# Edits to an antibody Fv against L-ribulose-5-phosphate 3-epimerase

The target is L-ribulose-5-phosphate 3-epimerase from Caudoviricetes, possibly a single domain of it: MEIKEFIFINKSKINARLENALNSLDFHYNVNDVYKINKSHFRTIRNVGNYTIDLFFKLREEMPKEKTDSVVDYVVNQFKERSKRGIEKYGTTLQENNTDDFLQHFKEELMDAILYIQKLQSMKK

Starting Fv, numbered sequentially along each chain: VH: QVQLVQSGAEVKKPGASVKVSCKASGYTFTEYILNWVRQAPGQGLEWMGLIAPDLGKTNYAQKLQGRVTMTTDTSTSTAYMELRSLRSDDTAVYYCAREDDLSFFEYWGQGTLVTVSS VL: DIQMTQSPSSLSASVGDRVTITCKASQNIYSYFGWYQQKPGKAPKRLIYSASTLSSGVPSRFSGSGSGTEFTLTISNLQPEDFATYYCQQIFSYPWTFGQGTKLEIK

Predicted complex (target, then binder):
């Protein structure tokens, strides 16, 4: 969820100090996802004390949890674990790796997936 | 066991600088904010500022702005506080203190006496 | 800046006594408030956080109360090891500020 959306949804509960602090995080730290904000982001903003910080985390926790498909959640978790193993093994993130042809690699994975589907369909006959 | 071990006492002349170290152990250094607090002889506690090791960002007390620099070395889990243009009223014991999850100062270093005399 | 004013500045008491130390904030700080104990030559030790929550390992004869602008540390059944200087602290807004201290001495 983007900072501007969070501010809009919580407009009646958010004070000017918190709103200004959140807009500052977007501009100075390039942090636009409220779920990636941590306490350290706020602690370095001079005019933000613990009341404002606690207000943010309270409002974030009160946000409705998105209903998710458990199949989708499983696949998303698999992607996260693959990225983590890649960082541990190669010392780089996907974004930082400029030596691989990611479009070609992705195309090849999709072709393999189609082949598996075709094989499974042929076995039902 | 969380521990904060500070560098030894120093004697400085007015106009000099001092750099106090605070080596942390027993926790993940980048997960917690470190504060610096000083105490002049026979006086109370004065907050100097803080550093967020995960971001390398600082927040200094206004009266020290321009004279103080706080840094960390995450590879050694060590925080540093440098105070420049020392004056005799900077004579104090300097503490590093780690915040808990509620931002209170749960763990303190043993203190470093800095004496500024002509 | 939020001023934290402790009273009394010093206090004489005997082992077994019950003593009360007060800290007043210059504005509403809700419960962003803590108490620290300091013995000579030692770093401060946190006693109470969030106004009334006892730190781990602190004896139950220590208690904190209050919210807003007025806070109280109570020590019941004083022990020889309780003679020290006590500081209050606010962590509501920067700069973090401490009270001037209350020295608790043996009578």
């Amino acid at each position: 969820m983007e900072i501007k959306e969070f501010i809009f949804i919580n407009k009646s509960k958010i004070n000017a100090r918190l709103e200004n602090a959140l807009n500052s995080l977007d501009f100075h730290y390039n942090v636009n996802d409220v779920y990636k904000i941590n306490k350290s982001h706020f602690r370095t903003i001079r005019n933000v004390g613990n009341y404002t910080i606690d207000l943010f985390f309270k409002l974030r926790e009160e946000m409705p949890k998105e209903k998710t498909d458990s199949v989708v959640d499983y696949v998303v978790n698999q992607f996260k674990e693959r990225s983590k193993r890649g960082i541990e093994k190669y010392g780089t993130t996907l974004q930082e790796n400029n030596t691989d042809d990611f479009l070609q690699h992705f195309k090849e994975e999709l072709m393999d997936a189609i082949l598996y589907i075709q094989k499974l369909q042929s076995m039902k006959k | 066991q969380v521990q904060l071990v500070q560098s030894g006492a120093e004697v400085k002349k007015p106009g000099a600088s001092v750099k106090v170290s605070c080596k942390a152990s027993g926790y993940t250094f980048t997960e917690y904010i470190l504060n610096w607090v000083r105490q002049a002889p026979g006086q109370g506690l004065e907050w100097m500022g803080l550093i967020a090791p995960d971001l390398g960002k600082t927040n200094y007390a206004q009266k020290l702005q321009g004279r103080v620099t706080m840094t960390t070395d995450t590879s050694t889990s060590t925080a540093y506080m440098e105070l420049r243009s020392l004056r005799s009223d900077d004579t104090a014991v300097y503490y590093c203190a780690r915040e808990d999850d509620l931002s209170f100062f749960e763990y303190w270093g043993q203190g470093t006496l800095v004496t500024v005399s002509s | 800046d939020i001023q934290m004013t402790q009273s009394p500045s010093s206090l004489s008491a005997s082992v077994g006594d019950r003593v009360t130390i007060t800290c007043k904030a210059s504005q509403n700080i809700y419960s962003y408030f803590g108490w620290y104990q300091q013995k000579p030559g030692k770093a401060p030790k946190r006693l109470i956080y969030s106004a009334s929550t006892l730190s781990s390992g602190v004896p139950s004869r220590f208690s904190g109360s209050g919210s807003g602008t007025e806070f109280t540390l109570t020590i019941s059944n004083l022990q020889p090891e309780d003679f020290a200087t006590y500081y209050c602290q606010q962590i509501f807004s920067y700069p973090w500020t401490f009270g001037q201290g209350t020295k608790l001495e043996i009578k």

Every structure and binding outcome here comes from computation rather than experiment.

Variant 1. Heavy-chain Asn59Tyr replaces a CDR-H2 residue that hydrogen-bonds to the backbone of target Arg43. The edit pushes predicted binding downward, and the starting design remains the running best. The variant cannot be placed reliably on the target, but a bulky ring may fit poorly where a small amide meets the target backbone.

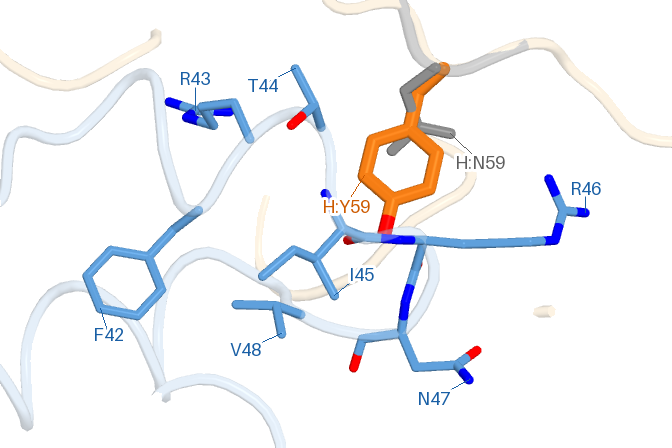
Heavy-chain Asn59Tyr is overlaid on the earlier pose near target Arg43 to Arg46, with the old side chain gray, the new one orange and target residues blue. Throughout, dashed lines are the polar contacts of just the one model drawn; the text follows the consensus of the predictions, so the two can differ.

Variant 2. Heavy-chain Leu55Ile/light-chain Trp96Tyr changes a CDR-H2 leucine lying against target Ser40 and His41 and a CDR-L3 tryptophan that grazes target Arg43, Gly49 and Asn50. Modelling the pair suggests essentially unchanged binding, and neither edit is kept. The pose is uncertain, and the result cannot distinguish two neutral edits from opposing effects.

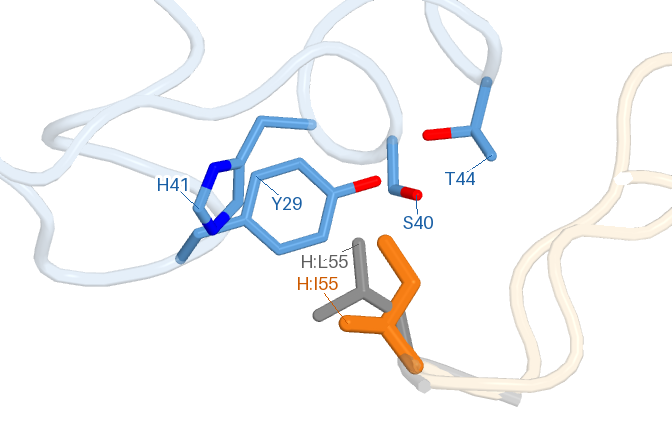
Heavy-chain Leu55Ile is shown with target Tyr29, Ser40, His41 and Thr44.

Variant 3. Light-chain Tyr32Ala truncates a CDR-L1 residue that rests against target Asn50, Tyr51 and Asp54 and hydrogen-bonds to that aspartate. The predicted result is a loss of binding relative to the running best. No dependable pose emerges; a methyl group presumably replaces neither the ring's packing surface nor its hydroxyl.

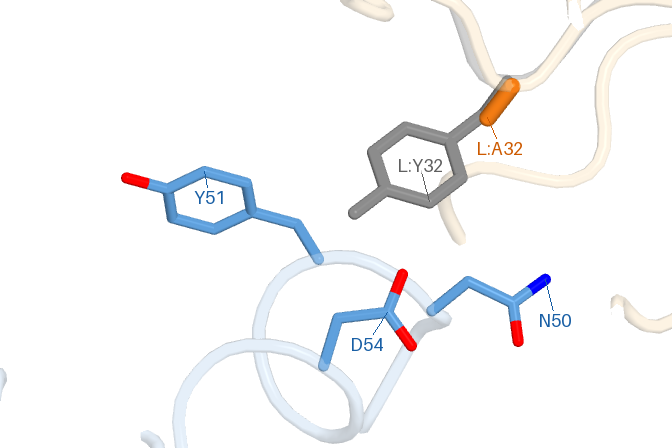
Light-chain Tyr32Ala is overlaid on the earlier pose beside target Asn50, Tyr51 and Asp54.

Variant 4. Heavy-chain Leu55Ile/light-chain Tyr94Gln alters the leucine against target Ser40 and His41, together with a CDR-L3 tyrosine that contacts target Val48 and hydrogen-bonds to the target Arg43 backbone. For predicted binding, the pair is beneficial, and the variant becomes the running best. Heavy-chain Ile55 keeps the leucine's contacts, while light-chain Gln94 keeps the hydrogen bond but leaves target Val48. Heavy-chain Ile33 gains packing against target Lys39, as does light-chain Trp96 against target Arg43, and heavy-chain Asn59 loses its bond to that arginine's backbone. The slimmer glutamine may let neighboring loops settle, although this comparison alone cannot credit either edit.

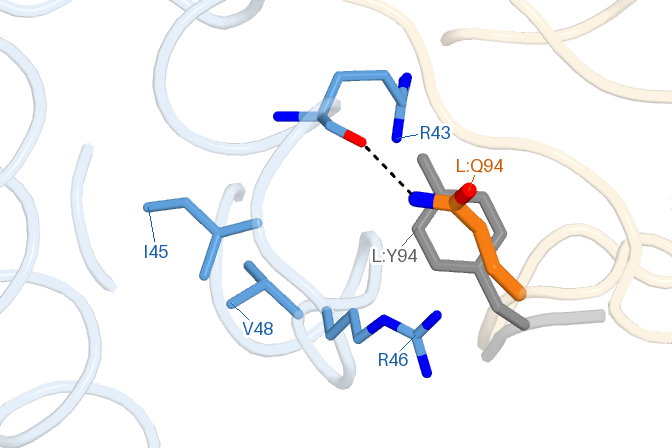
Light-chain Tyr94Gln is shown with target Arg43, Ile45, Arg46 and Val48.

Variant 5. Heavy-chain Ala52Leu/light-chain Ile91Met changes a CDR-H2 alanine touching target Ser40 and a CDR-L3 isoleucine whose backbone hydrogen-bonds to target Asn50. Together, the edits push predicted binding sharply downward and are discarded. Leucine may crowd the target around Ser40, but the pose is unresolved and either edit could contribute.

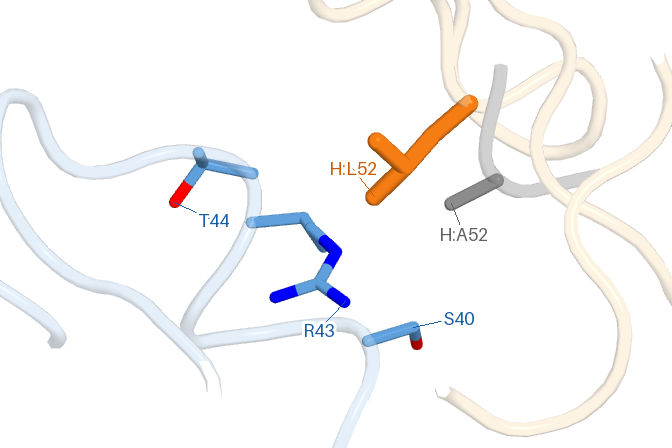
Heavy-chain Ala52Leu is shown with target Ser40, Arg43 and Thr44.

Variant 6. Light-chain Tyr32Phe removes the hydroxyl that bonds to target Asp54 from the ring contacting target Asn50, Tyr51 and Asp54. Modelling the edit suggests poorer binding, so tyrosine stays. Phenylalanine preserves the packing but lacks the hydrogen bond, which implies that a donor facing the target carboxylate is valuable.

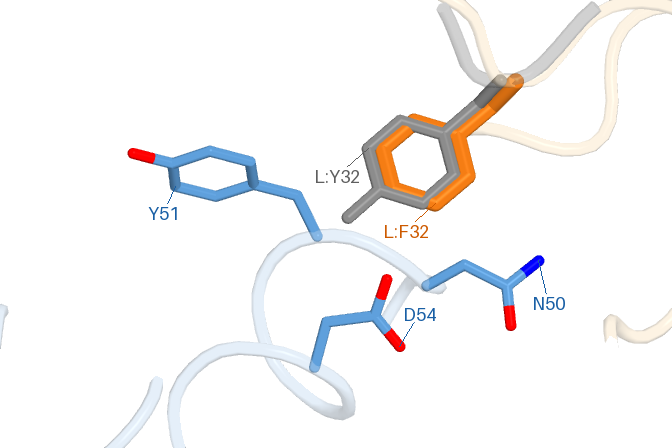
Light-chain Tyr32Phe is shown with target Asn50, Tyr51 and Asp54.

Variant 7. Light-chain Trp96Tyr replaces an indole that now lies against target Arg43. The computed result is a gain in binding over the running best, and the edit is carried forward. Tyrosine both packs against and hydrogen-bonds to that arginine, while heavy-chain Leu50 loses its packing there and heavy-chain Ser103 loses a bond to target Asn50. The benefit may come from reduced bulk, with possible help from the new bond. This design differs from variant 2 only by light-chain Tyr94Gln, so that edit appears useful in this background.

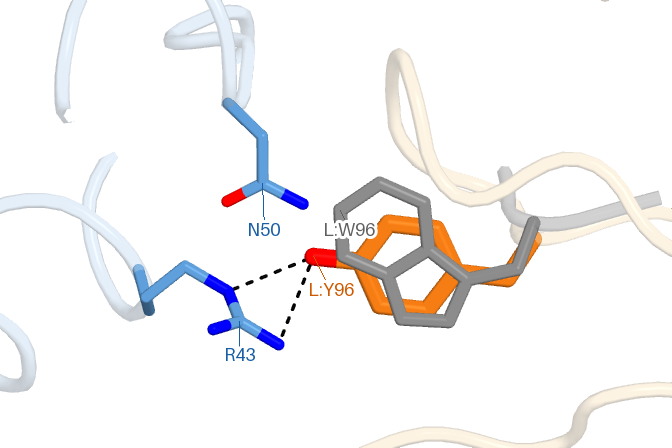
Light-chain Trp96Tyr is shown with target Arg43 and Asn50.

Variant 8. Light-chain Tyr32Trp enlarges the ring that meets target Asn50, Tyr51 and Asp54 and removes the hydroxyl bonded to the aspartate. For predicted binding, the edit is strongly detrimental and is not kept. The new contacts cannot be assigned, but the indole is plausibly too large, with its donor poorly positioned to replace the hydroxyl.

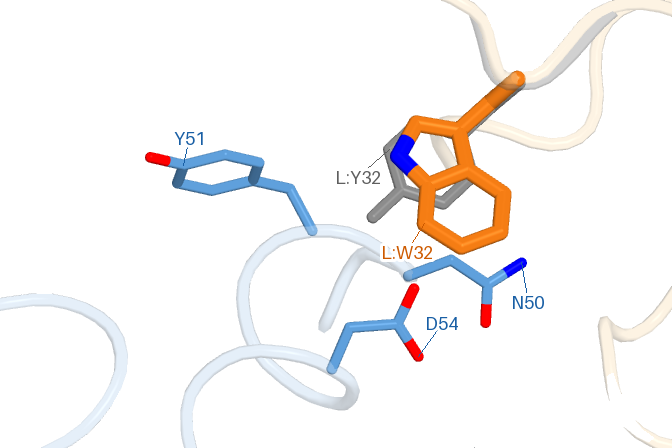
Light-chain Tyr32Trp is overlaid on the earlier pose beside target Asn50, Tyr51 and Asp54.

Variant 9. Light-chain Tyr32Glu puts a carboxylate in place of the same tyrosine, next to target Asn50, Tyr51 and Asp54. The edit drives predicted binding steeply downward and is dropped. No reliable pose is available; loss of aromatic packing is probably compounded by repulsion from target Asp54.

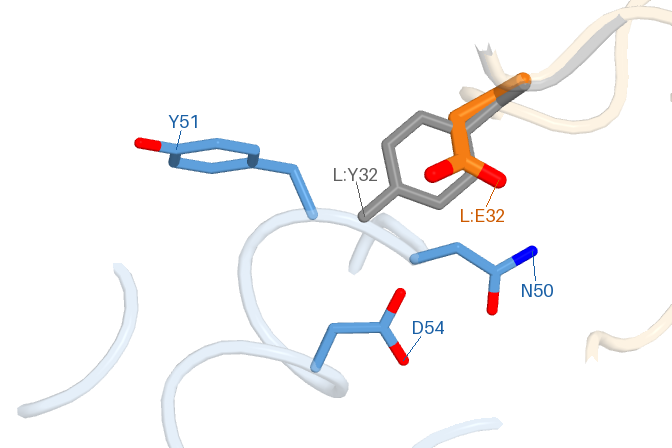
Light-chain Tyr32Glu is overlaid on the earlier pose beside target Asn50, Tyr51 and Asp54.

Variant 10. Light-chain Tyr30Glu replaces a CDR-L1 ring that rests on target Tyr51. Modelling suggests much poorer binding, and the running best stands. The variant's placement is uncertain, but glutamate, which is costly to strip of water, is likely a poor partner for an aromatic surface.

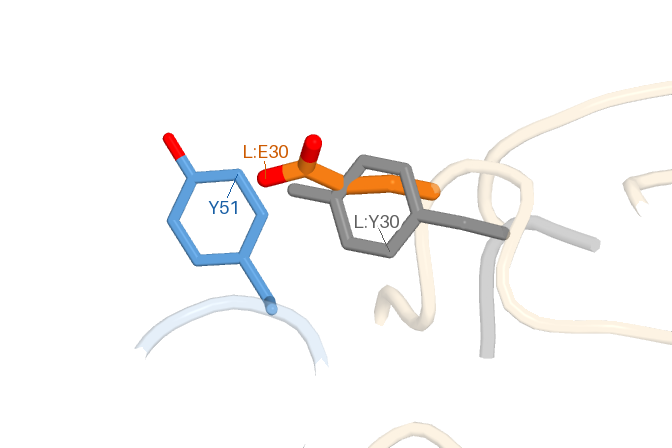
Light-chain Tyr30Glu is shown with target Tyr51.

Variant 11. Light-chain Ile91Met, now alone, changes the residue whose backbone bonds to target Asn50. Predicted binding shows a loss relative to the running best, so isoleucine is retained. The backbone bond persists, but light-chain Tyr96 loses its packing against target Arg43. Heavy-chain Leu50 and Glu99 now pack against that arginine, and heavy-chain Ile33 against target Ser40. The branched isoleucine may therefore help indirectly, by organizing its neighbors. The larger loss in variant 5 hints that heavy-chain Ala52Leu carries its own cost, although the backgrounds differ.

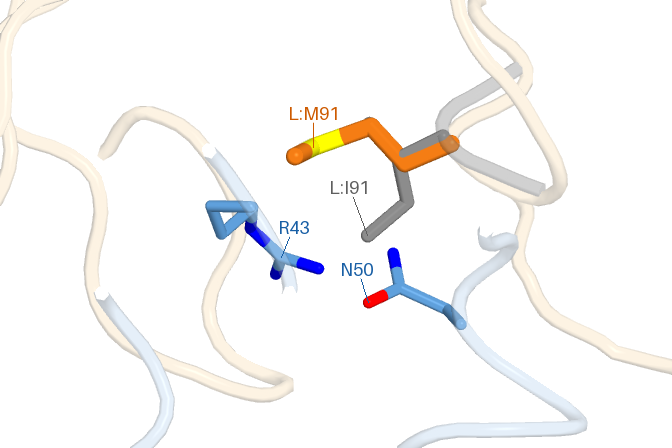
Light-chain Ile91Met is shown with target Arg43 and Asn50.

Variant 12. Light-chain Phe92Gln changes a CDR-L3 residue that lies against target Tyr51 and shares a backbone-to-backbone hydrogen bond with target Asn50. For predicted binding, the edit is beneficial, and it joins the running best. Glutamine retains the backbone bond, contacts target Gly49 and hydrogen-bonds to the target Tyr51 backbone. Light-chain Tyr32 also gains a bond to the target Asn50 backbone. Satisfying these main-chain polar groups apparently outweighs the lost ring packing.

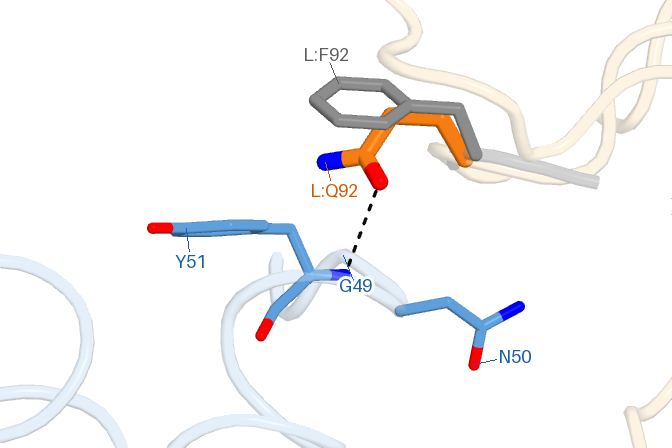
Light-chain Phe92Gln is shown with target Gly49, Asn50 and Tyr51.

Variant 13. Light-chain Tyr96Leu removes the side chain that packs against and hydrogen-bonds to target Arg43. The edit leaves predicted binding about where it is, and tyrosine stays. Leucine only brushes the arginine, so the hydrogen bond appears dispensable. The gain in variant 7 may thus owe more to removing tryptophan's bulk.

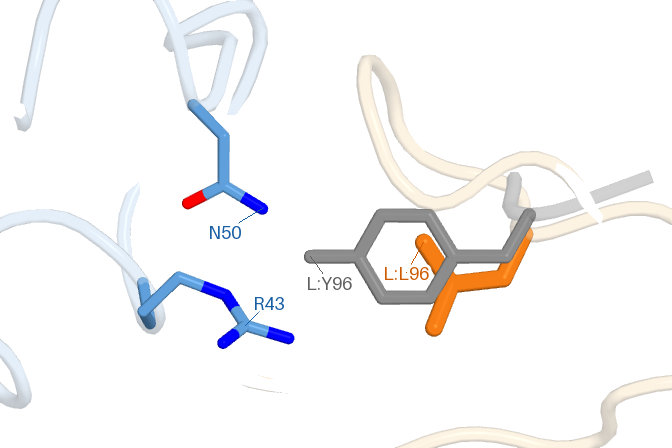
Light-chain Tyr96Leu is shown with target Arg43 and Asn50.

Variant 14. Heavy-chain Ile55Leu/Ser103Gly reverts the residue against target Ser40 and His41 and removes a CDR-H3 serine that hydrogen-bonds to target Lys39 and Arg43. Modelling the pair suggests roughly unchanged binding, and it is not adopted. Leucine makes the same contacts as isoleucine, while glycine loses the bonds and scarcely reaches the arginine. Both positions seem tolerant, unless the edits offset each other.

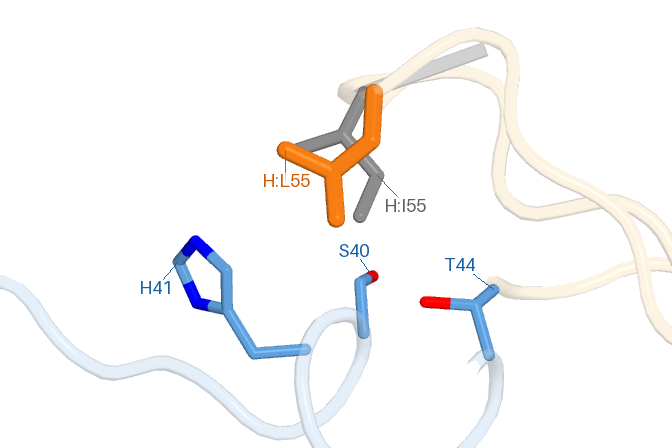
Heavy-chain Ile55Leu is shown with target Ser40, His41 and Thr44.

Variant 15. Heavy-chain Ser103Thr/light-chain Tyr30Ile changes the serine bonded to target Lys39 and Arg43 and the ring resting on target Tyr51. The computed result is a loss of binding relative to the running best, and both edits are dropped. Threonine keeps the bond to target Arg43 and packs against it and target Asn50, but loses the lysine bond; isoleucine still contacts target Tyr51. Heavy-chain Asn59 and light-chain Tyr32 lose bonds to the backbones of target Ile45 and Asn50, respectively, and light-chain Gln92 loses its packing against target Gly49. Either branched side chain may shift the wider interface.

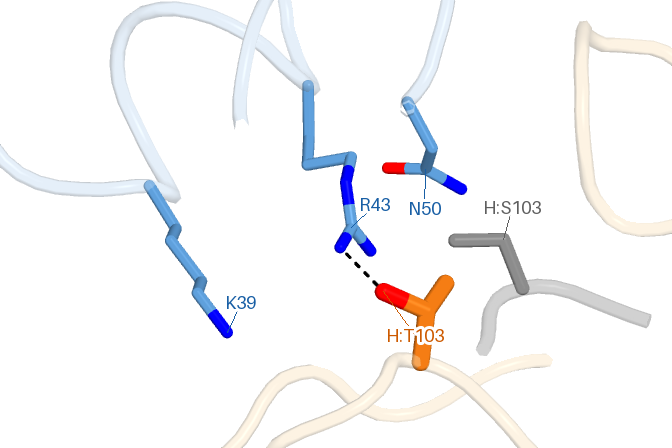
Heavy-chain Ser103Thr is shown with target Lys39, Arg43 and Asn50.

The overall best is variant 12, which carries heavy-chain Leu55Ile and light-chain Phe92Gln/Tyr94Gln/Trp96Tyr. Its interface is modelled with confidence, and its predicted binding is far better than that of the starting design.

Final Fv: VH: QVQLVQSGAEVKKPGASVKVSCKASGYTFTEYILNWVRQAPGQGLEWMGLIAPDIGKTNYAQKLQGRVTMTTDTSTSTAYMELRSLRSDDTAVYYCAREDDLSFFEYWGQGTLVTVSS VL: DIQMTQSPSSLSASVGDRVTITCKASQNIYSYFGWYQQKPGKAPKRLIYSASTLSSGVPSRFSGSGSGTEFTLTISNLQPEDFATYYCQQIQSQPYTFGQGTKLEIK

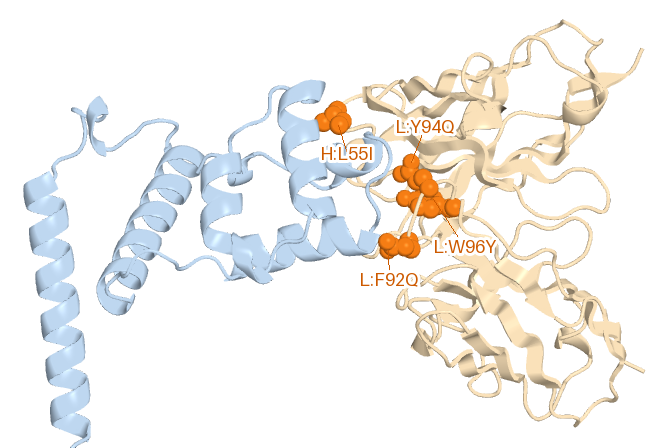
The final complex is shown with the target pale blue, the binder pale orange and the side chains that differ from the start as orange spheres.

The predictions favor a binder that surrounds target Arg43 and engages the stretch from target Gly49 to Asp54. The arginine forms a salt bridge with heavy-chain Glu99, packs against heavy-chain Ile33, and hydrogen-bonds to heavy-chain Ser103 and light-chain Tyr96. Nearby, heavy-chain Asp54 bonds to target Asn38 and Ser40, and heavy-chain Tyr60 and Gln65 bond to target Arg46. Of these binder positions, only heavy-chain 103 and light-chain 96 are tested by edits.

In the light chain, the predictions favor tyrosine at 32 for both its ring and its hydroxyl, tyrosine at 30 against target Tyr51, and isoleucine at 91. They prefer glutamines at 92 and 94, where amides can reach the target backbone, and tyrosine or leucine at 96. In the heavy chain, they support keeping Asn59 and probably the small Ala52, with either isoleucine or leucine apparently acceptable at 55. They disfavor glutamate at light-chain 30 or 32, every tested replacement of light-chain Tyr32, methionine at light-chain 91, and the added bulk of tyrosine at heavy-chain 59.